# Reshaping a nanobody against a YhzD-like protein

The target is a YhzD-like protein from Salibacterium, and the sequence used here may be a single domain of it.

Target sequence: MNKYIYSYHIISTDEKSRFGVPASSQEEADAGIREAIADIEFTEPEDVQSITFDSVIKETDNYFECEGCT

Starting design, a nanobody (VHH) of 126 residues: QVQLVESGGGLVQAGGSLRLSCAVSGRTSSVVNEGWFRQAPGKEREFVAGIKLRRGTTYVADSAKGRFTISRDNAKNSVYLQMDSLKPEDTALYYCAALEETLDDSTGGPVKDLYWGQGTQVTVSS

Computed backbone of the complex, before any changes:
Amino acid sequence: MNKYIYSYHIISTDEKSRFGVPASSQEEADAGIREAIADIEFTEPEDVQSITFDSVIKETDNYFECEGCT
Amino acid sequence: QVQLVESGGGLVQAGGSLRLSCAVSGRTSSVVNEGWFRQAPGKEREFVAGIKLRRGTTYVADSAKGRFTISRDNAKNSVYLQMDSLKPEDTALYYCAALEETLDDSTGGPVKDLYWGQGTQVTVSS
């Protein structure tokens, strides 16, 4: 799965941060991100504001090689 | 990476008490939040209690307030959930979770990642 990174603002504490969520598509990540952030920040979905897609980290399949093997 | 090992689940009578433990290992210096979640059959996973490690602030869900207490042993990197006055509706699979913050130079700063334990069953009989 790719990891989709979002920036966000927690209103109650005035904290700004970024969270990466694994998902099968950005559409799936967009649909779940507010609740996921509320869970990890121990708050309500309404306290999570300014959610903005930042970037995606693509999963790399390592079926054959390991780095540093001789 | 961060590993979590849970213990302390079991069967208890209503009104009883139980203490859950979660040993956190690996890159523990980068962990910023630790908490407990639960999932009962046919329900969505829900937050139970958490602690933000920078200030030591604790959070408890309304359904558990006054009954459950989260605490931490910094020397052992362990987080605990003390559950008192247990009710049958507290029956669930309880998960420990840890939120790690790591530096990611390619995206311009730190990013948080969530890790889960295997879960421990708590069953409260009436």

Nothing here is measured: every structure and every effect on binding is a computed prediction. Residues are numbered sequentially along each chain, not by an antibody convention.

The starting design sits across two parts of the target. Along the strand holding target R18, F19 and G20, the binder's CDR3 makes hydrogen bonds through T107, G109, P110 and K112, while V111 lies against R18 and F19. Binder D113 forms a salt bridge with target K3.

The other part is the helical stretch of target D39, I40 and E41, followed by F42 in a loop. Binder N33, F47, K52 and Y59 gather around F42, and binder F37 rests against D39. The binder's K52 and K112 pair with the charge of E41, and its L99 and L114 span both parts by touching target F19 and I40.

Each variant carries one swap and is compared with the parent sequence, meaning the best design up to that point.

1. Variant L114->Y, in CDR3, is predicted to bind the target far worse than the parent sequence. The leucine lies against target F19 and I40, a nonpolar surface that suits a branched hydrocarbon side chain. With tyrosine, the model finds no convincing placement for the binder, so there are no new contacts to read. A rigid ring with a polar tip may simply not fit this space. L114 stays.

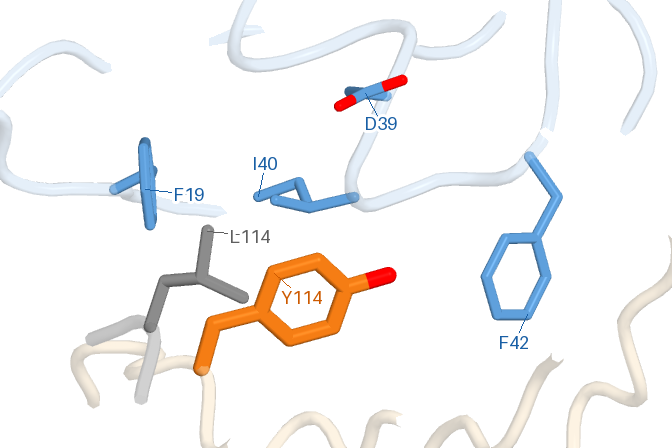
Binder swap L114->Y near target F19, D39, I40 and F42, with the old side chain in gray, the new one in orange and the target's residues in blue. Only one of the repeated predictions is pictured each time, with dashes for its possible hydrogen bonds; some don't hold up in repeat predictions, and the text doesn't count them.

2. Where N33->K is made in CDR1, the predicted affinity falls steeply. The asparagine hydrogen-bonds to the backbone of target I40 and touches F42. Lysine keeps the F42 contact but trades the hydrogen bond for a salt bridge with target E41. The binder shifts, its F47 and Y59 meet target T43, and its K52 loses both E41 and F42. The new lysine seems to displace an existing partner of E41, so the added salt bridge comes at a high price. N33 is retained.

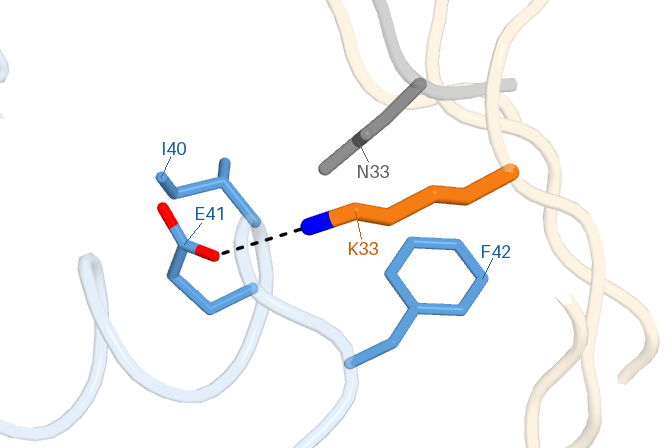
Binder swap N33->K beside target I40, E41 and F42.

3. Modelling of D113->E, in CDR3, places it about level with the parent sequence. Glutamate has the same charge and is one carbon longer, yet it drops the salt bridge with target K3 and finds no lasting partner. Binder T107 also loses its backbone hydrogen bond to target R18. That these losses cost so little suggests the salt bridge contributes little, as is common for charge pairs open to water. The swap is not carried forward.

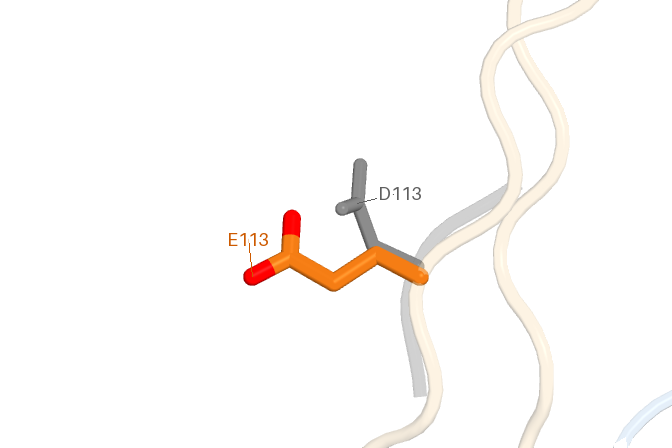
Binder swap D113->E, with the old binder laid onto the new pose and no target residue near enough to draw.

4. With G50->S in CDR2, the modelled interaction loses strength against the parent sequence. The glycine only grazes target F42, whereas serine presses against it and hydrogen-bonds to its backbone. The pose shifts, however, bringing binder F47 against target T43 and E44. Binder N33 loses its bond to the target I40 backbone, and binder K52 loses its salt bridge with E41. Even a small side chain here appears to push the binder off contacts worth more than the new ones. G50 remains.

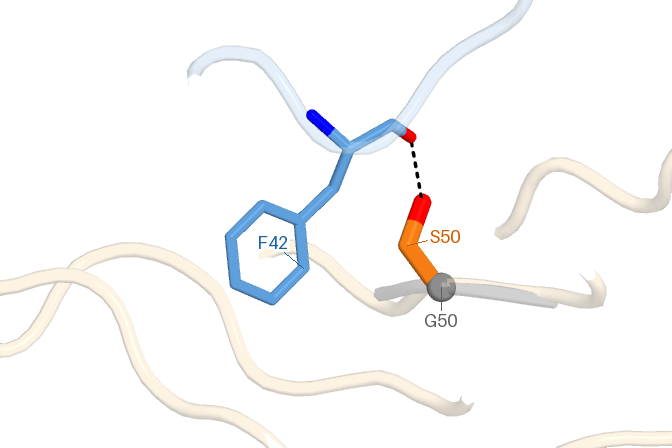
Binder swap G50->S beside target F42, with the old binder laid onto the new pose.

5. Next to the parent sequence, the CDR3 variant T107->S is predicted to bind better. Threonine hydrogen-bonds to target R18 through both its backbone and its side chain. Serine, which keeps the hydroxyl and sheds a methyl group, retains only the side-chain bond. The contacts do not explain the gain, though a residue without branching may let the loop settle more easily. S107 enters the parent sequence.

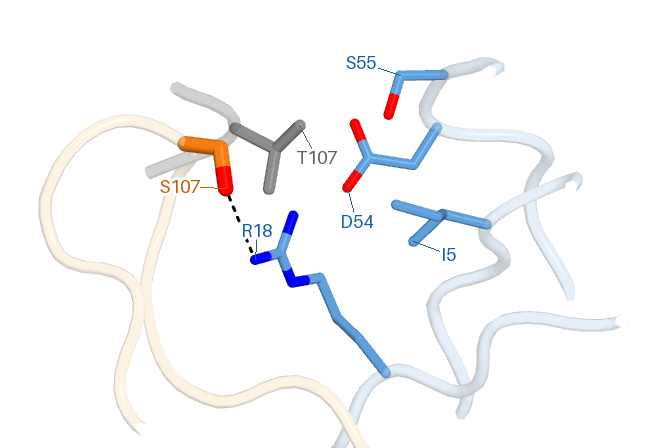
Binder swap T107->S with target I5, R18, D54 and S55.

6. When Y115->I is made in CDR3, the computed affinity drops sharply. Neither side chain keeps up a contact with the target, so the interface offers no direct explanation. One possibility is that the tyrosine supports the fold of the loop, and with it the position of the neighbouring binder residue L114. Y115 is kept.

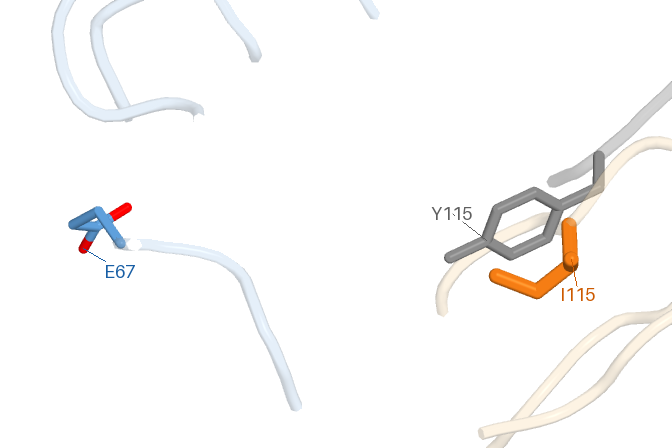
Binder swap Y115->I with target E67.

7. The prediction for N33->M, in CDR1, puts it far below the parent sequence. Methionine is nonpolar and might seem a good neighbour for target F42, but it cannot reproduce the amide's hydrogen bond to the target I40 backbone. No reliable binding arrangement emerges. Since lysine also fares badly here, the position probably needs a short polar side chain, and N33 stays.

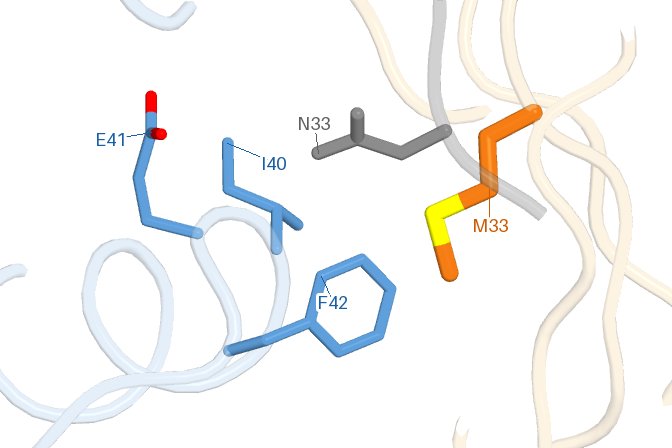
Binder swap N33->M near target I40, E41 and F42.

8. The interaction made by the CDR3 variant K112->H is predicted to be much weaker than that of the parent sequence. Lysine pairs its backbone with those of target R18 and G20, while its side chain reaches target E41. Histidine keeps the R18 pairing and hydrogen-bonds to target Y8 and S17, but gives up G20 and the salt bridge. Binder P110 loses its bond to R18 too. A shorter, mostly neutral ring seems unable to tie the target's strand and helix together as lysine does. K112 remains.

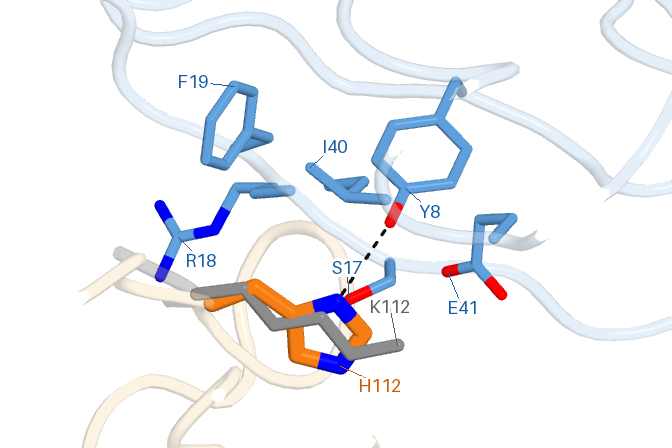
Binder swap K112->H among target Y8, S17, R18, F19, I40 and E41.

9. Compared with the parent sequence, the CDR2 variant K52->N is expected to bind worse. The lysine forms a salt bridge with target E41, hydrogen-bonds to its backbone and lies against F42. Asparagine is short and uncharged, and merely brushes F42. CDR3 adjusts as well: binder P110 makes new backbone bonds with target S17 and R18, while binder S107 lets go of R18 and K112 of G20. Lysine's length and charge both plausibly matter, and K52 is retained.

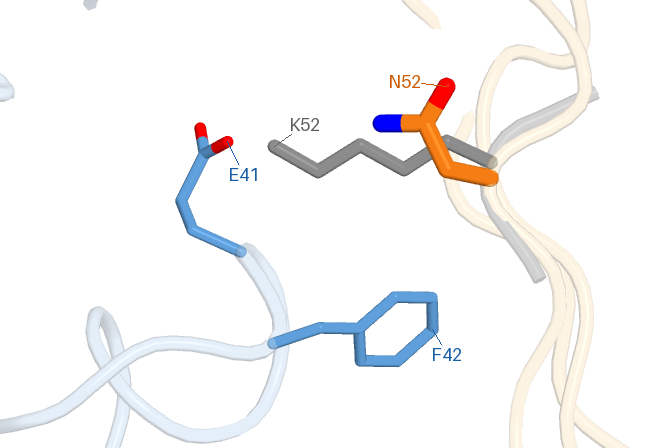
Binder swap K52->N beside target E41 and F42.

10. With L99->V in CDR3, the predicted affinity climbs. Leucine touches target F19 and I40, while the smaller valine touches only I40. Binder K112 now rests against both F19 and I40 and gains a hydrogen bond to target S17. The likely reading is that trimming one side chain makes room for another to fit more closely, with the hydrocarbon stem of the lysine covering nonpolar surface. V99 joins S107 in the parent sequence.

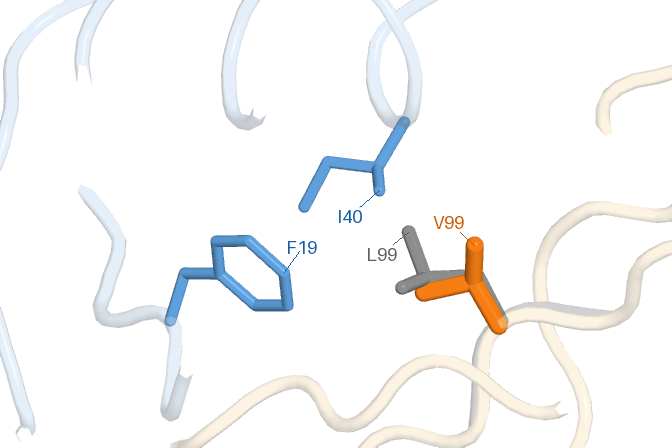
Binder swap L99->V next to target F19 and I40.

11. Modelling ranks Y59->W, in CDR2, far below the parent sequence. Both aromatic side chains lie against target F42, so the larger ring wins no new partner. Meanwhile, binder K112 loses its contact with target F19. Tryptophan's bulk may alter how the binder sits, though the contact changes only partly account for so large a fall. Y59 stays.

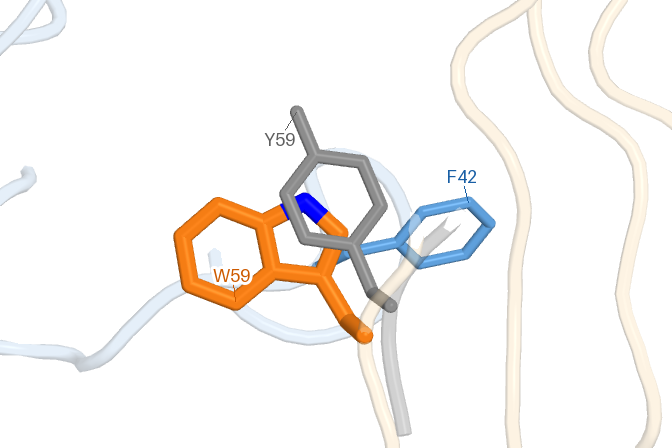
Binder swap Y59->W against target F42.

12. With D113->H in CDR3, the computed interaction gains strength over the parent sequence. The salt bridge with target K3 becomes a hydrogen bond to the same residue. This agrees with the earlier glutamate variant, which suggests that the charge pair is dispensable. Histidine may do better because it keeps a link to K3 without the cost of drawing a charged group partly out of water. H113 is carried forward with V99 and S107.

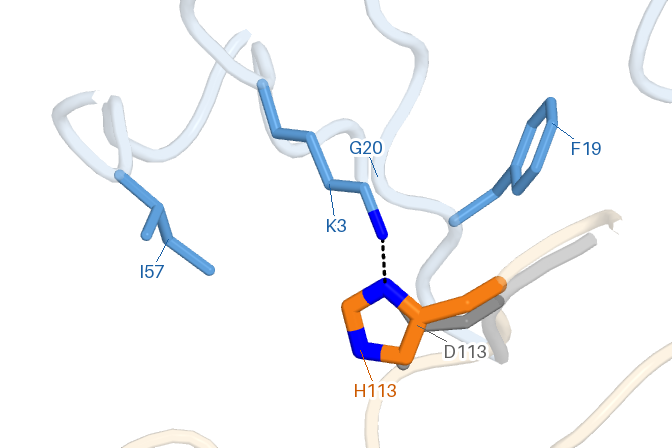
Binder swap D113->H with target K3, F19, G20 and I57.

13. Next to the parent sequence, the CDR3 variant P110->E is predicted to bind about equally well. By this stage the proline has only a glancing contact with target R18. Glutamate hydrogen-bonds to R18 through its backbone, but forms no salt bridge despite the opposite charges. The new bond may be offset by the loss of proline's rigidity. The parent sequence keeps P110.

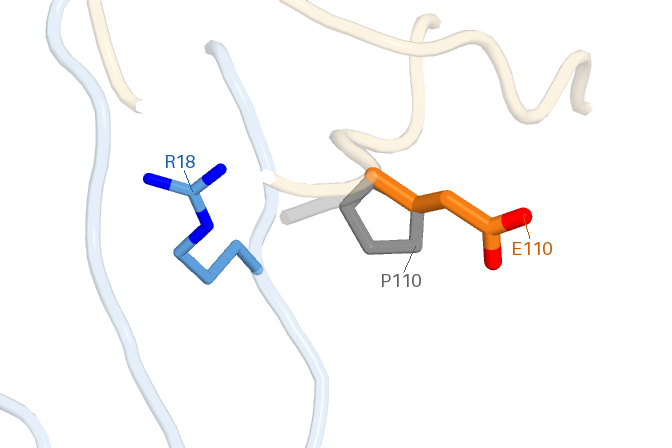
Binder swap P110->E beside target R18.

14. Where G50->H is made in CDR2, the expected affinity plunges. Glycine sits at the very edge of contact with target F42, and with a histidine ring in its place the model cannot settle on a trustworthy complex. Serine is harmful here and the bulkier histidine more so, which suggests that the space beside F42 needs to stay empty. G50 remains.

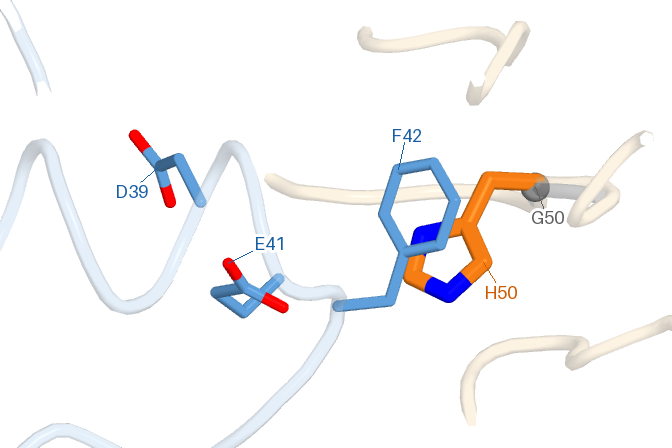
Binder swap G50->H near target D39, E41 and F42, with the variant laid onto the earlier design's pose.

15. The prediction for T102->V, in CDR3, leaves it roughly level with the parent sequence. Valine has nearly the shape of threonine, with a methyl group in place of the hydroxyl. Neither makes a persistent contact with the target, so the change in polarity presumably has little to act on. T102 is retained.

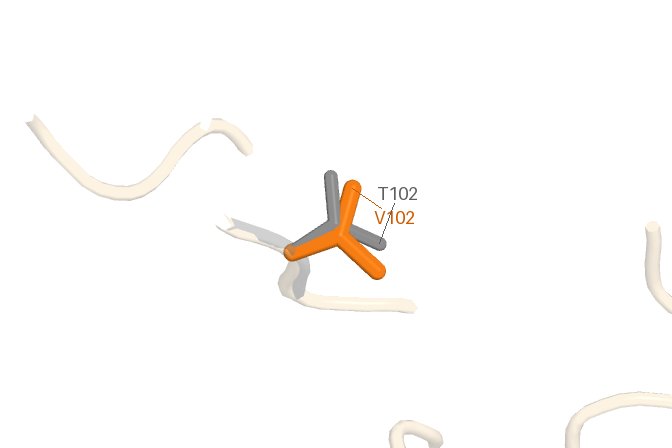
Binder swap T102->V, with no target residue close enough to draw.

16. With D104->N in CDR3, the modelled interaction keeps about the strength of the parent sequence. The aspartate has no regular partner on the target, and asparagine only skims target I5 and R18. Removing the charge seems to matter little at this fringe of the interface. D104 stays.

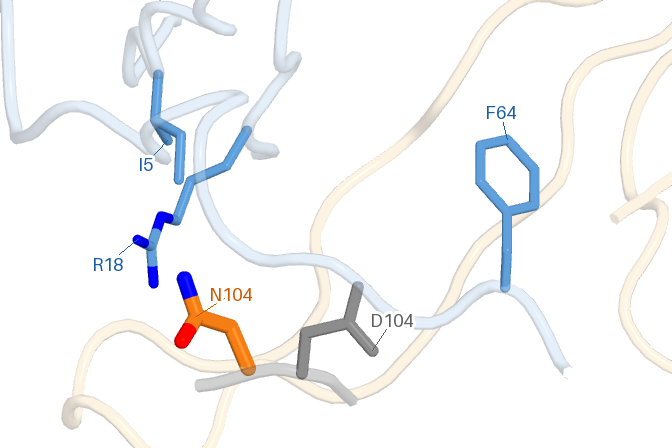
Binder swap D104->N near target I5, R18 and F64.

The best design overall carries L99->V, T107->S and D113->H. It is predicted to bind far better than the starting design, and its interface is modelled with confidence.

Final sequence: QVQLVESGGGLVQAGGSLRLSCAVSGRTSSVVNEGWFRQAPGKEREFVAGIKLRRGTTYVADSAKGRFTISRDNAKNSVYLQMDSLKPEDTALYYCAAVEETLDDSSGGPVKHLYWGQGTQVTVSS

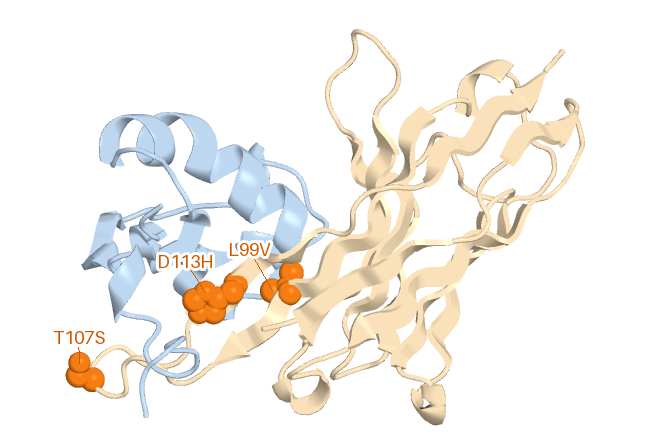
The whole final complex, with the target in pale blue, the binder in pale orange and the side chains that differ from the start as orange spheres.

Along the target's strand, the predictions favor a CDR3 that pairs its backbone with R18 and G20. Binder K112 is central: it makes those bonds, reaches target S17, covers F19 and I40, and forms a salt bridge with E41. Aliphatic side chains complete this patch, with leucine at binder position 114, valine at 111 and valine in preference to leucine at 99. In the final model, target R18 is also held by binder D105 and the backbone of G108. Serine is preferred to threonine at binder position 107, and histidine to either acid at 113, opposite target K3.

Around target I40, E41 and F42, the predictions favor the starting arrangement. Binder N33 supplies a short amide for the I40 backbone, K52 a long positive side chain for E41, and F47 and Y59 aromatic rings for F42, while G50 leaves room.

The swaps to avoid are those that add bulk at binder positions 33, 50, 59 or 114, shorten the lysines at 52 or 112, or replace Y115 with isoleucine. The swaps tried at 102, 104 and 110 make little predicted difference. Against this target, a new hydrogen bond or salt bridge is expected to be a poor trade if it disturbs the binder's hold on I40 and E41.